The target was arsenate reductase from Snodgrassella, and the binder was a nanobody; numbering simply counts along each chain as shown.

Target sequence: MSIRIYGISQCNTVKKARQWLIEQHISAEFIDLKKIPPTITDLQHWLTQIPKETLINSKGTTWRKLSADEKLNALSSNEAAINLMMNQPSVIKRPILVNNQRVLVGFDAQQYTEFLA

Starting nanobody, the first template: QVQLQESGGGLVQAGGSLRLSCAASERTSSIFGMGWFRQGPGKEREFAAAIEWSSGSAYYADSVKGRFTISRDNDKNTVYLQMNSLKPDDTAVYYCAAIGPDYDPDLDDPNEYAYWGQGTQVTVSS

This is the structural model for those sequences.
């Protein structure tokens, strides 16, 4: 099994994604970001495919509460973005779907179908 | 299971005001927040406003900022959307929605919202 889905188990979008995978008879390992924060290596890998501006949940309350300077710093480099995501994993947009090194963020059934085809 | 019931929609002249209400069927202490989405004719459902229940902090889409105000009444398990300076482009079905327990949800993403009302029509004539 090479498919992993990262998220927070209480998150409604993550629940929808996991239920969709079950309905499609696709086995995937769930990794709870609250219990097992992503490693620097994970985040570096995801950032090779997903821009930091997309990987960070800029529509969430954690991001919205940051000052303008903190937002600018977090987006100034991948290293700064990783530091934010390591310190506050809830800022990572979820779910993250990983299949054979390919990475997809968010849940959309059409995108999941194409990604896993 | 939280059930949401919208009210207050209707027909209004451009420049006018309406106040939408959304009552929840049970206490919202286990709910992260509530918000309003709208869907105009032939358009996708879009975010309008949300309020975090514990803090009362309000968040708005750019298209309604300054014209709409979201508020809550904890004792009545109710959120309100005061809509001022209405434009024909505001014509839509307005849906109340709620986010269950969560950490840092994407307020603009309908997938984050576990509970939805049936919608109330708002029509703004020119």
């Amino acid at each position: 099994m090479s498919i992993r889905i990262y998220g927070i188990s209480q998150c409604n979008t993550v629940k929808k994604a996991r239920q969709w995978l079950i309905e499609q008879h696709i086995s995937a390992e769930f990794i709870d970001l609250k219990k097992i924060p992503p490693t620097i290596t994970d985040l570096q890998h995801w950032l090779t495919q997903i821009p930091k501006e997309t990987l960070i949940n800029s529509k969430g309350t954690t991001w919205r509460k940051l000052s303008a300077d903190e937002k600018l710093n977090a987006l100034s480099s991948n290293e700064a973005a990783i530091n934010l995501m390591m310190n506050q994993p809830s800022v990572i947009k979820r779910p993250i779907l990983v299949n054979n090194q390919r990475v997809l963020v968010g849940f959309d059934a059409q995108q999941y179908t194409e990604f896993l085809a | 299971q939280v059930q949401l019931q919208e009210s207050g929609g209707g027909l209004v002249q451009a420049g006018g005001s309406l106040r939408l209400s959304c009552a929840a069927s049970e206490r919202t202490s286990s709910i992260f927040g509530m918000g309003w989405f709208r869907q105009g004719p032939g358009k996708e459902r879009e975010f309008a406003a949300a309020i975090e229940w514990s803090s009362g902090s309000a968040y708005y889409a750019d298209s309604v900022k300054g014209r709409f105000t979201i508020s809550r009444d904890n004792d009545k398990n109710t959120v309100y959307l005061q809509m001022n300076s209405l434009k024909p482009d505001d014509t839509a079905v307005y849906y109340c929605a709620a986010i269950g327990p969560d950490y840092d949800p994407d307020l603009d993403d309908p997938n984050e919202y576990a509970y939805w009302g049936q919608g109330t029509q708002v029509t703004v004539s020119s």

The structures and binding changes reported here are what a computational model predicts, not what anyone observed.

## Variant 1: E112S

In our computational screen, E112S was predicted to weaken binding, by a clear margin, so the template was kept. In the template, E112 in CDR3 formed a salt bridge with the target's R94 and hydrogen bonds to its T13. The model could not place the variant reliably, so S112 has no contacts to compare. Serine is shorter and uncharged, so loss of the pairing with R94 is a plausible cause.

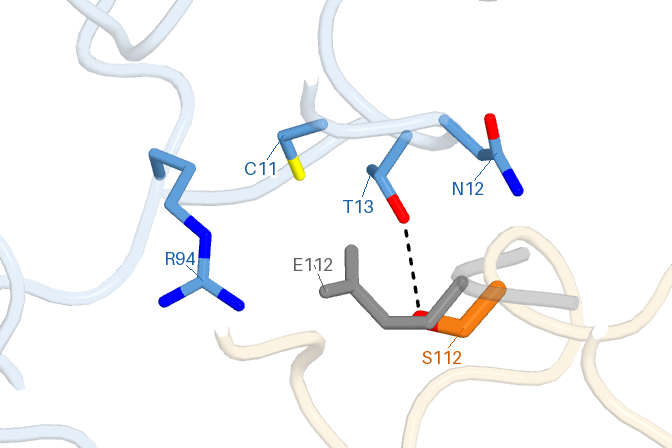
Close-up of E112S near the target's C11, N12, T13 and R94, with the old side chain in gray, the new one in orange and target residues in blue. The close-ups each come from a single predicted structure, whose polar contacts are dashed; the text goes by what most predictions agree on, which may be fewer bonds.

## Variant 2: D108E and N111M

Affinity annotation (D108E with N111M, both in CDR3): a large predicted improvement over the running best, and the pair became the new template. E108 kept the packing on the target's K59 and the salt bridges to K59 and R64 that D108 had made. M111 gave up N111's side-chain hydrogen bond to K16 but still packed on T13 and K16, and added F107. That extra nonpolar contact may have helped, though the pair was not separated.

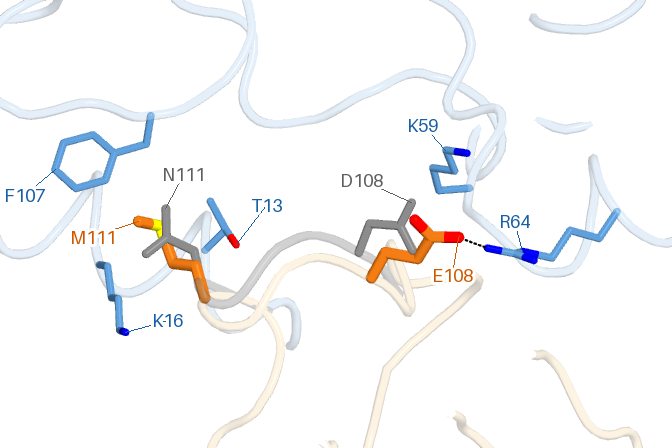
Close-up of N111M and D108E, with the target's T13, K16, K59, R64 and F107.

## Variant 3: E108D and E112D

The substitutions E108D and E112D together likely disfavor complex formation, with a large predicted loss; neither was carried forward. D108 kept its salt bridge to the target's R64 but lost the one to K59. D112 only grazed T13 and no longer reached R94, and the binder's D102 also let go of R94. Aspartate carries the same charge on a shorter side chain, so reduced reach probably contributed.

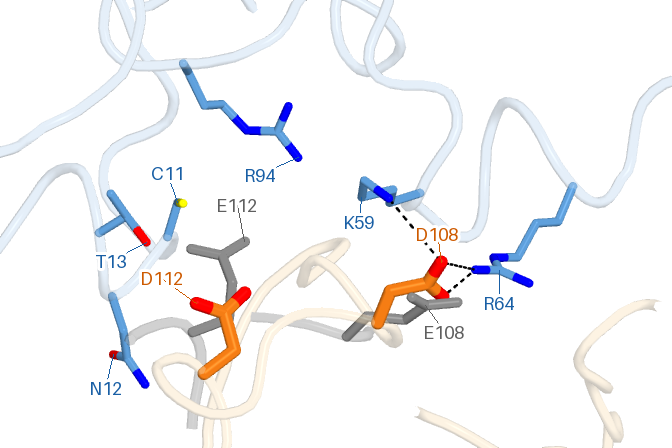
Close-up of E108D and E112D, with the target's C11, N12, T13, K59, R64 and R94.

## Variant 4: L107W

For the binder carrying L107W, the association with the target was predicted to be favored over the running best, by a clear margin, and W107 joined the template. This CDR3 residue kept its backbone pairing with the target's K59. L107 had packed on T61 and R64; W107 packed on G60 and hydrogen-bonded to T61. Tryptophan can offer both a broad aromatic surface and a polar NH, which may explain the gain, even though F32 and E52 lost contacts elsewhere.

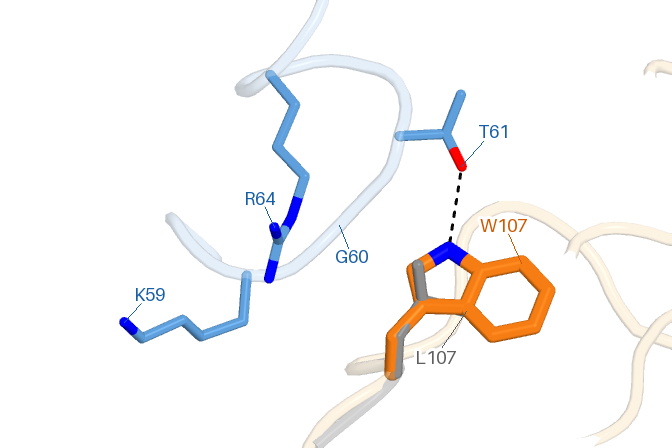
Close-up of L107W, with the target's K59, G60, T61 and R64.

## Variant 5: Y59W and A114D

Binding was evaluated for Y59W in CDR2 with A114D in CDR3, which were predicted neither to help nor to hurt, and the template stayed as it was. W59 lost Y59's hydrogen bond to the target's T61 but packed on G60 as well as R64. D114 gained a salt bridge to K16 and a hydrogen bond to N12, where A114 had made almost no contact. Meanwhile D102 lost its salt bridge to R94, so gains and losses may have offset each other.

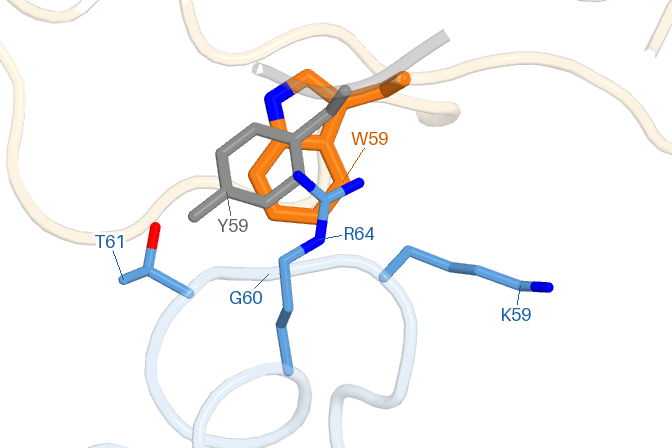
Close-up of Y59W, with the target's K59, G60, T61 and R64.

## Variant 6: E52S and E112T

The interaction between the target and the E52S, E112T variant was predicted to suffer badly, and the template was unchanged. E52, in CDR2, had made only slight contact with the target's T61, whereas E112 held R94 by a salt bridge and T13 by a hydrogen bond. The variant's pose was too uncertain to read. Threonine cannot replace glutamate's charge opposite R94, a likely part of the problem.

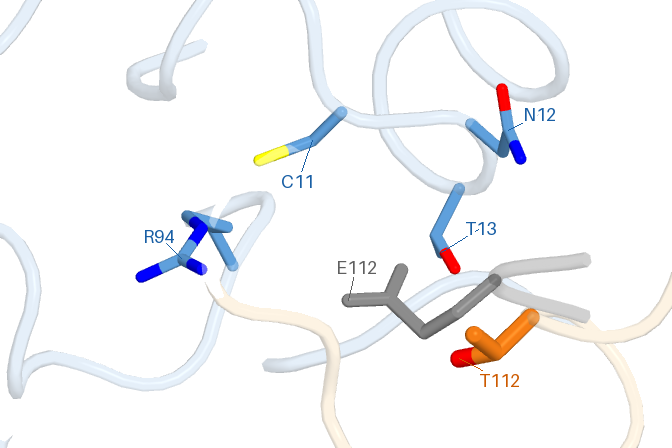
Close-up of E112T, with the target's C11, N12, T13 and R94.

## Variant 7: W107V and M111N

In our computational screen, W107V with M111N was predicted to weaken binding greatly, and the template held. V107 kept only a trace of contact with the target's K59, losing the packing on G60 and the hydrogen bond to T61. N111 gained hydrogen bonds, including one to the backbone of F107, but no longer packed on that residue. Lost nonpolar surface at both positions may be the reason; the pair does not show which mattered more.

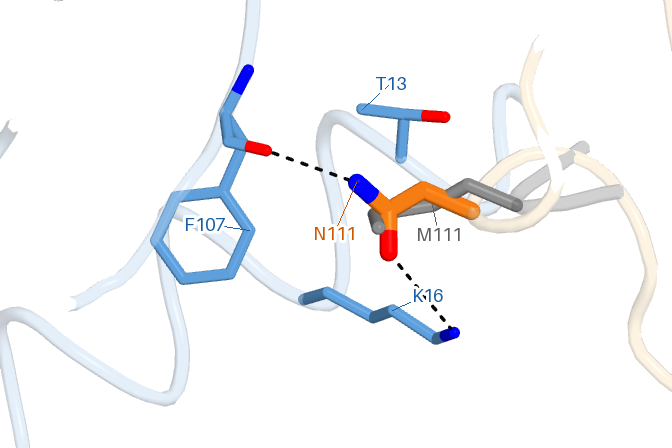
Close-up of M111N, with the target's T13, K16 and F107.

## Variant 8: D102G, D104T and A114V

Affinity annotation (D102G, D104T and A114V, all in CDR3): a large predicted decline from the running best, so none was kept. In the template, D102 formed a salt bridge with the target's R94, and D104's side chain hydrogen-bonded to T62, S90 and the backbone of T61 and T62. A114 scarcely met N12. No reliable pose emerged, but removing two acidic side chains from this partly basic surface is a reasonable suspect.

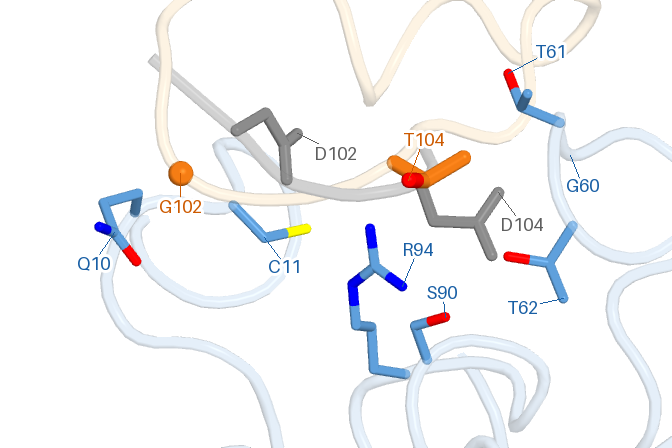
D104T and D102G, with the variant laid onto the earlier design's pose, near the target's Q10, C11, G60, T61, T62, S90 and R94.

## Variant 9: Y103F, P105G and E108D

The CDR3 substitutions Y103F, P105G and E108D together likely disfavor complex formation, again with a large predicted loss, and the template stood. Y103 had packed on the target's I8, K34 and S90, P105 had made light contacts, and E108 had bridged K59 and R64. Without a dependable pose for the variant, the contacts do not show which change was responsible.

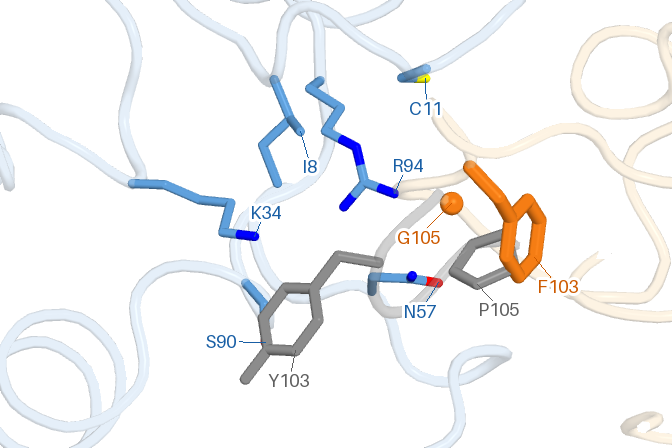
Y103F and P105G, with the variant laid onto the earlier design's pose, near the target's I8, C11, K34, N57, S90 and R94.

## Variant 10: Y59W, P101E and A114D

For the binder carrying Y59W, P101E and A114D, the association with the target was predicted to be clearly favored over the running best, and all three entered the template. W59 packed on the target's R64, and D114 bonded to N12 and K16 as in variant 5. That earlier pair, tried on the same template, had broken even, so the comparison points to P101E in CDR3. E101 lay only lightly against N12 and K15; its negative charge near a lysine may have helped.

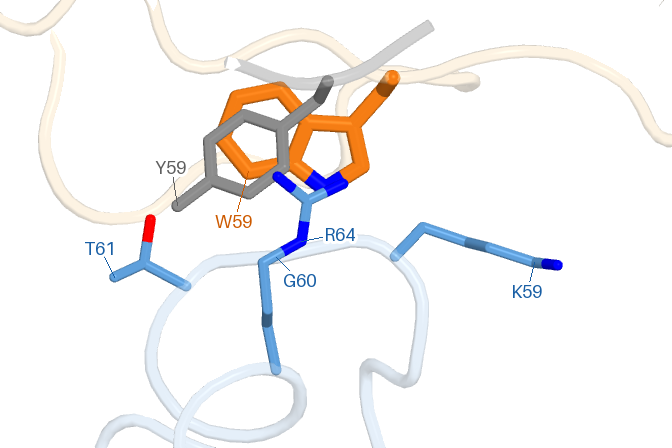
Close-up of Y59W, with the target's K59, G60, T61 and R64.

## Variant 11: Y103T, D104Q and D114G

Binding was evaluated for Y103T, D104Q and D114G, which together were predicted to hurt it severely; the template was retained. T103 lost Y103's packing on the target's I8 and K34 and its hydrogen bond to K34. Q104 kept a hydrogen bond to T62 but lost those to the backbone of T61 and T62. G114 gave up the salt bridge to K16. Lost aromatic surface and lost charge both fit the result.

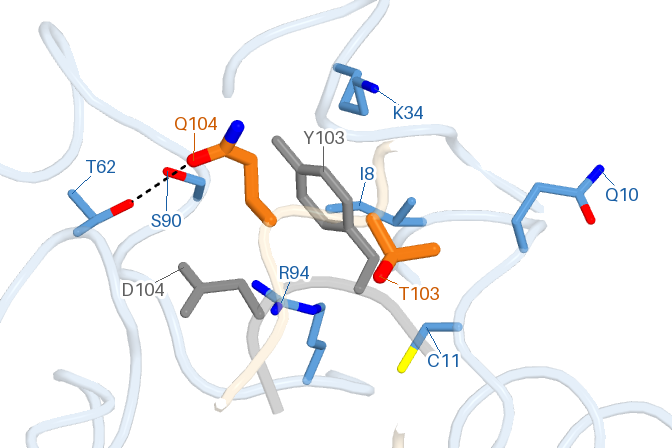
Close-up of D104Q and Y103T, with the target's I8, Q10, C11, K34, T62, S90 and R94.

## Variant 12: Y103K

The interaction between the target and the Y103K variant was predicted to suffer greatly, and Y103 stayed in the template. K103 still packed on the target's Q10 and C11 and kept its backbone hydrogen bond to R94, but lost contact with I8 and K34. Placing a positive charge where tyrosine had met a lysine is probably unfavorable.

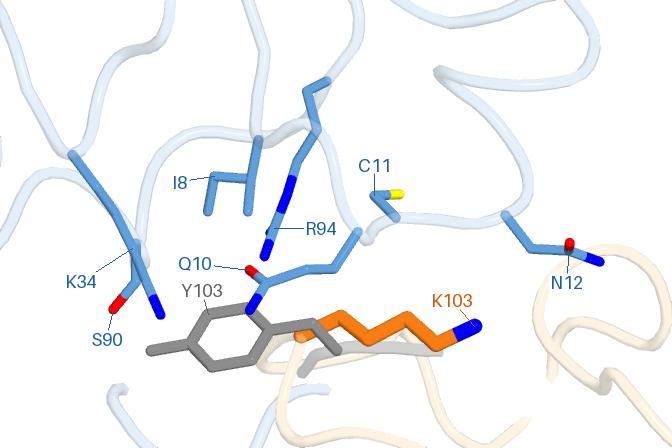
Close-up of Y103K, with the target's I8, Q10, C11, N12, K34, S90 and R94.

## Variant 13: S57M and Y113W

In our computational screen, S57M in CDR2 with Y113W in CDR3 was predicted to leave binding essentially unchanged, so the template was not updated. M57 packed on the target's R64, which S57 had hardly met. W113 kept the hydrogen bond to K16 that Y113 had made through its backbone, which may be why changing that side chain mattered little.

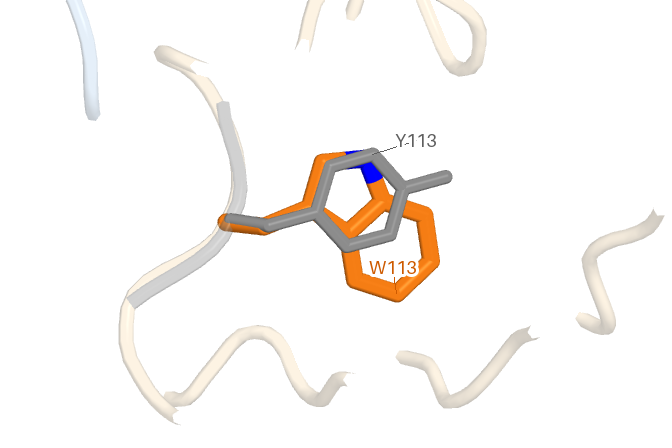
Close-up of Y113W, where no target residue lies close enough to be drawn.

## Variant 14: D104N, E112D and D114N

Affinity annotation (D104N, E112D and D114N): a large predicted decline from the running best, with no change to the template. N104 kept its hydrogen bonds to the target's T61 and T62 but lost packing on T61. D112 gained a hydrogen bond to T13. N114 still bonded to N12 but, being neutral, lost the salt bridge to K16. That lost charge may have contributed; the largely preserved hydrogen bonds do not explain so large a drop.

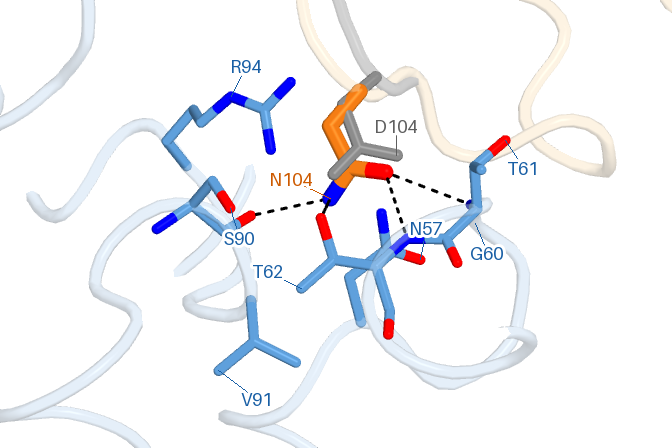
Close-up of D104N, with the target's N57, G60, T61, T62, S90, V91 and R94.

## Variant 15: W59Y, M111N and D114A

The substitutions W59Y, M111N and D114A together likely disfavor complex formation, with a large predicted loss, and were left out of the template. Y59 regained a hydrogen bond to the target's T61 and still packed on R64. N111 formed several hydrogen bonds but lost its packing on F107, and A114 lost the salt bridge to K16. The added polar contacts apparently did not compensate for those losses.

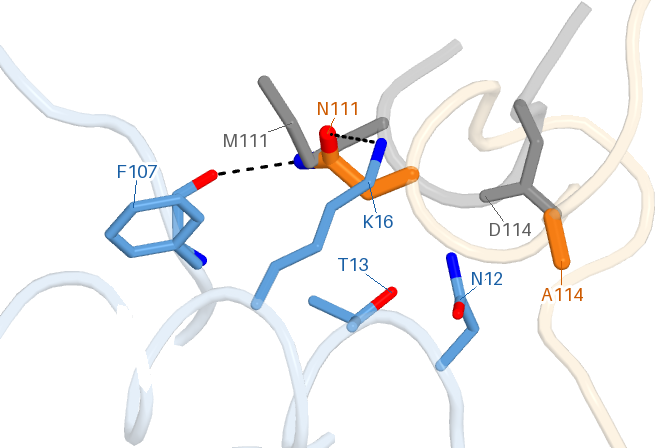
Close-up of M111N and D114A, with the target's N12, T13, K16 and F107.

## Variant 16: I99P, D102Y and D114G

For the binder carrying I99P, D102Y and D114G, all in CDR3, the association with the target was predicted to be strongly disfavored relative to the running best, which remained the template. P99 gained a backbone hydrogen bond to the target's N12. Y102 packed on I8, Q10 and C11, while Y103 lost its packing on those same residues. G114 dropped the salt bridge to K16. The bulky Y102 may have displaced Y103, adding little net contact.

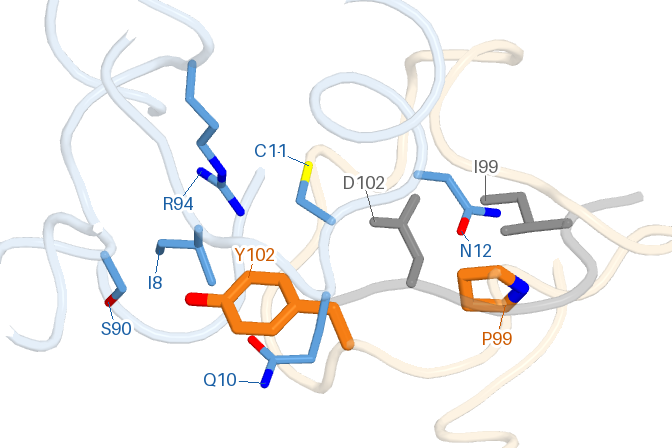
Close-up of D102Y and I99P, with the target's I8, Q10, C11, N12, S90 and R94.

## Variant 17: Y103R and P105S

Binding was evaluated for Y103R with P105S, which were predicted to hurt it severely, and neither entered the template. The binder settled into a different pose. R103 hydrogen-bonded to the target's T61 but sat near R64, and S105 lost P105's backbone hydrogen bond to N57. Like charges repel, so arginine was probably a poor fit here, though the shifted pose blurs any residue-by-residue reading.

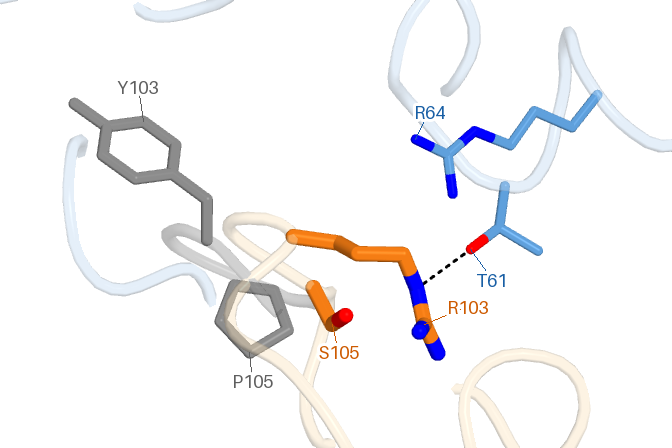
Y103R and P105S, with the old binder laid onto the new pose, near the target's T61 and R64.

## The design that stood

The best design was variant 10, which combined Y59W, P101E, L107W, D108E, N111M and A114D and was predicted to bind far better than the starting nanobody.

Final sequence: QVQLQESGGGLVQAGGSLRLSCAASERTSSIFGMGWFRQGPGKEREFAAAIEWSSGSAWYADSVKGRFTISRDNDKNTVYLQMNSLKPDDTAVYYCAAIGEDYDPDWEDPMEYDYWGQGTQVTVSS

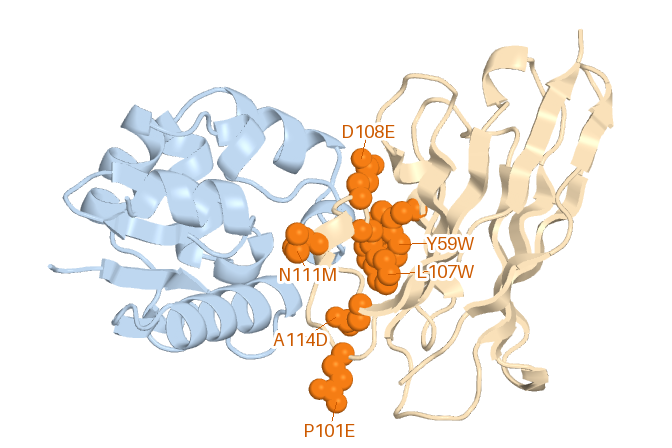
The whole final complex, with the target in pale blue, the binder in pale orange and the side chains that differ from the start as orange spheres.

## What this target wants from a binder

The predictions favor a CDR3-led interface. Position 103 wants tyrosine, which met the target's I8, Q10, C11 and K34. Lysine alone was strongly disfavored there, and phenylalanine, threonine and arginine appeared only in losing combinations. Position 107 favors tryptophan over leucine, the clearest single gain; valine fared badly alongside M111N.

Methionine at 111 looks useful for packing on T13, K16 and F107. It arrived with D108E, and both returns to asparagine came with other changes, so its own share is uncertain.

Acidic side chains suit the basic residues on this surface. Glutamate at 112 is best kept: serine alone was worse, and aspartate and threonine appeared only in losing groups. Glutamate at 108 and aspartate at 102, 104 and 114 also look worth keeping, though their replacements were never tested alone. Glutamate at 101 is supported by a comparison of two variants, despite its light contacts.

Tryptophan at 59 has weaker support, while positions 57 and 113 tolerated a joint change. What the predictions advise against is positive charge at 103, and giving up acidic groups or nonpolar packing in CDR3 for a few extra hydrogen bonds.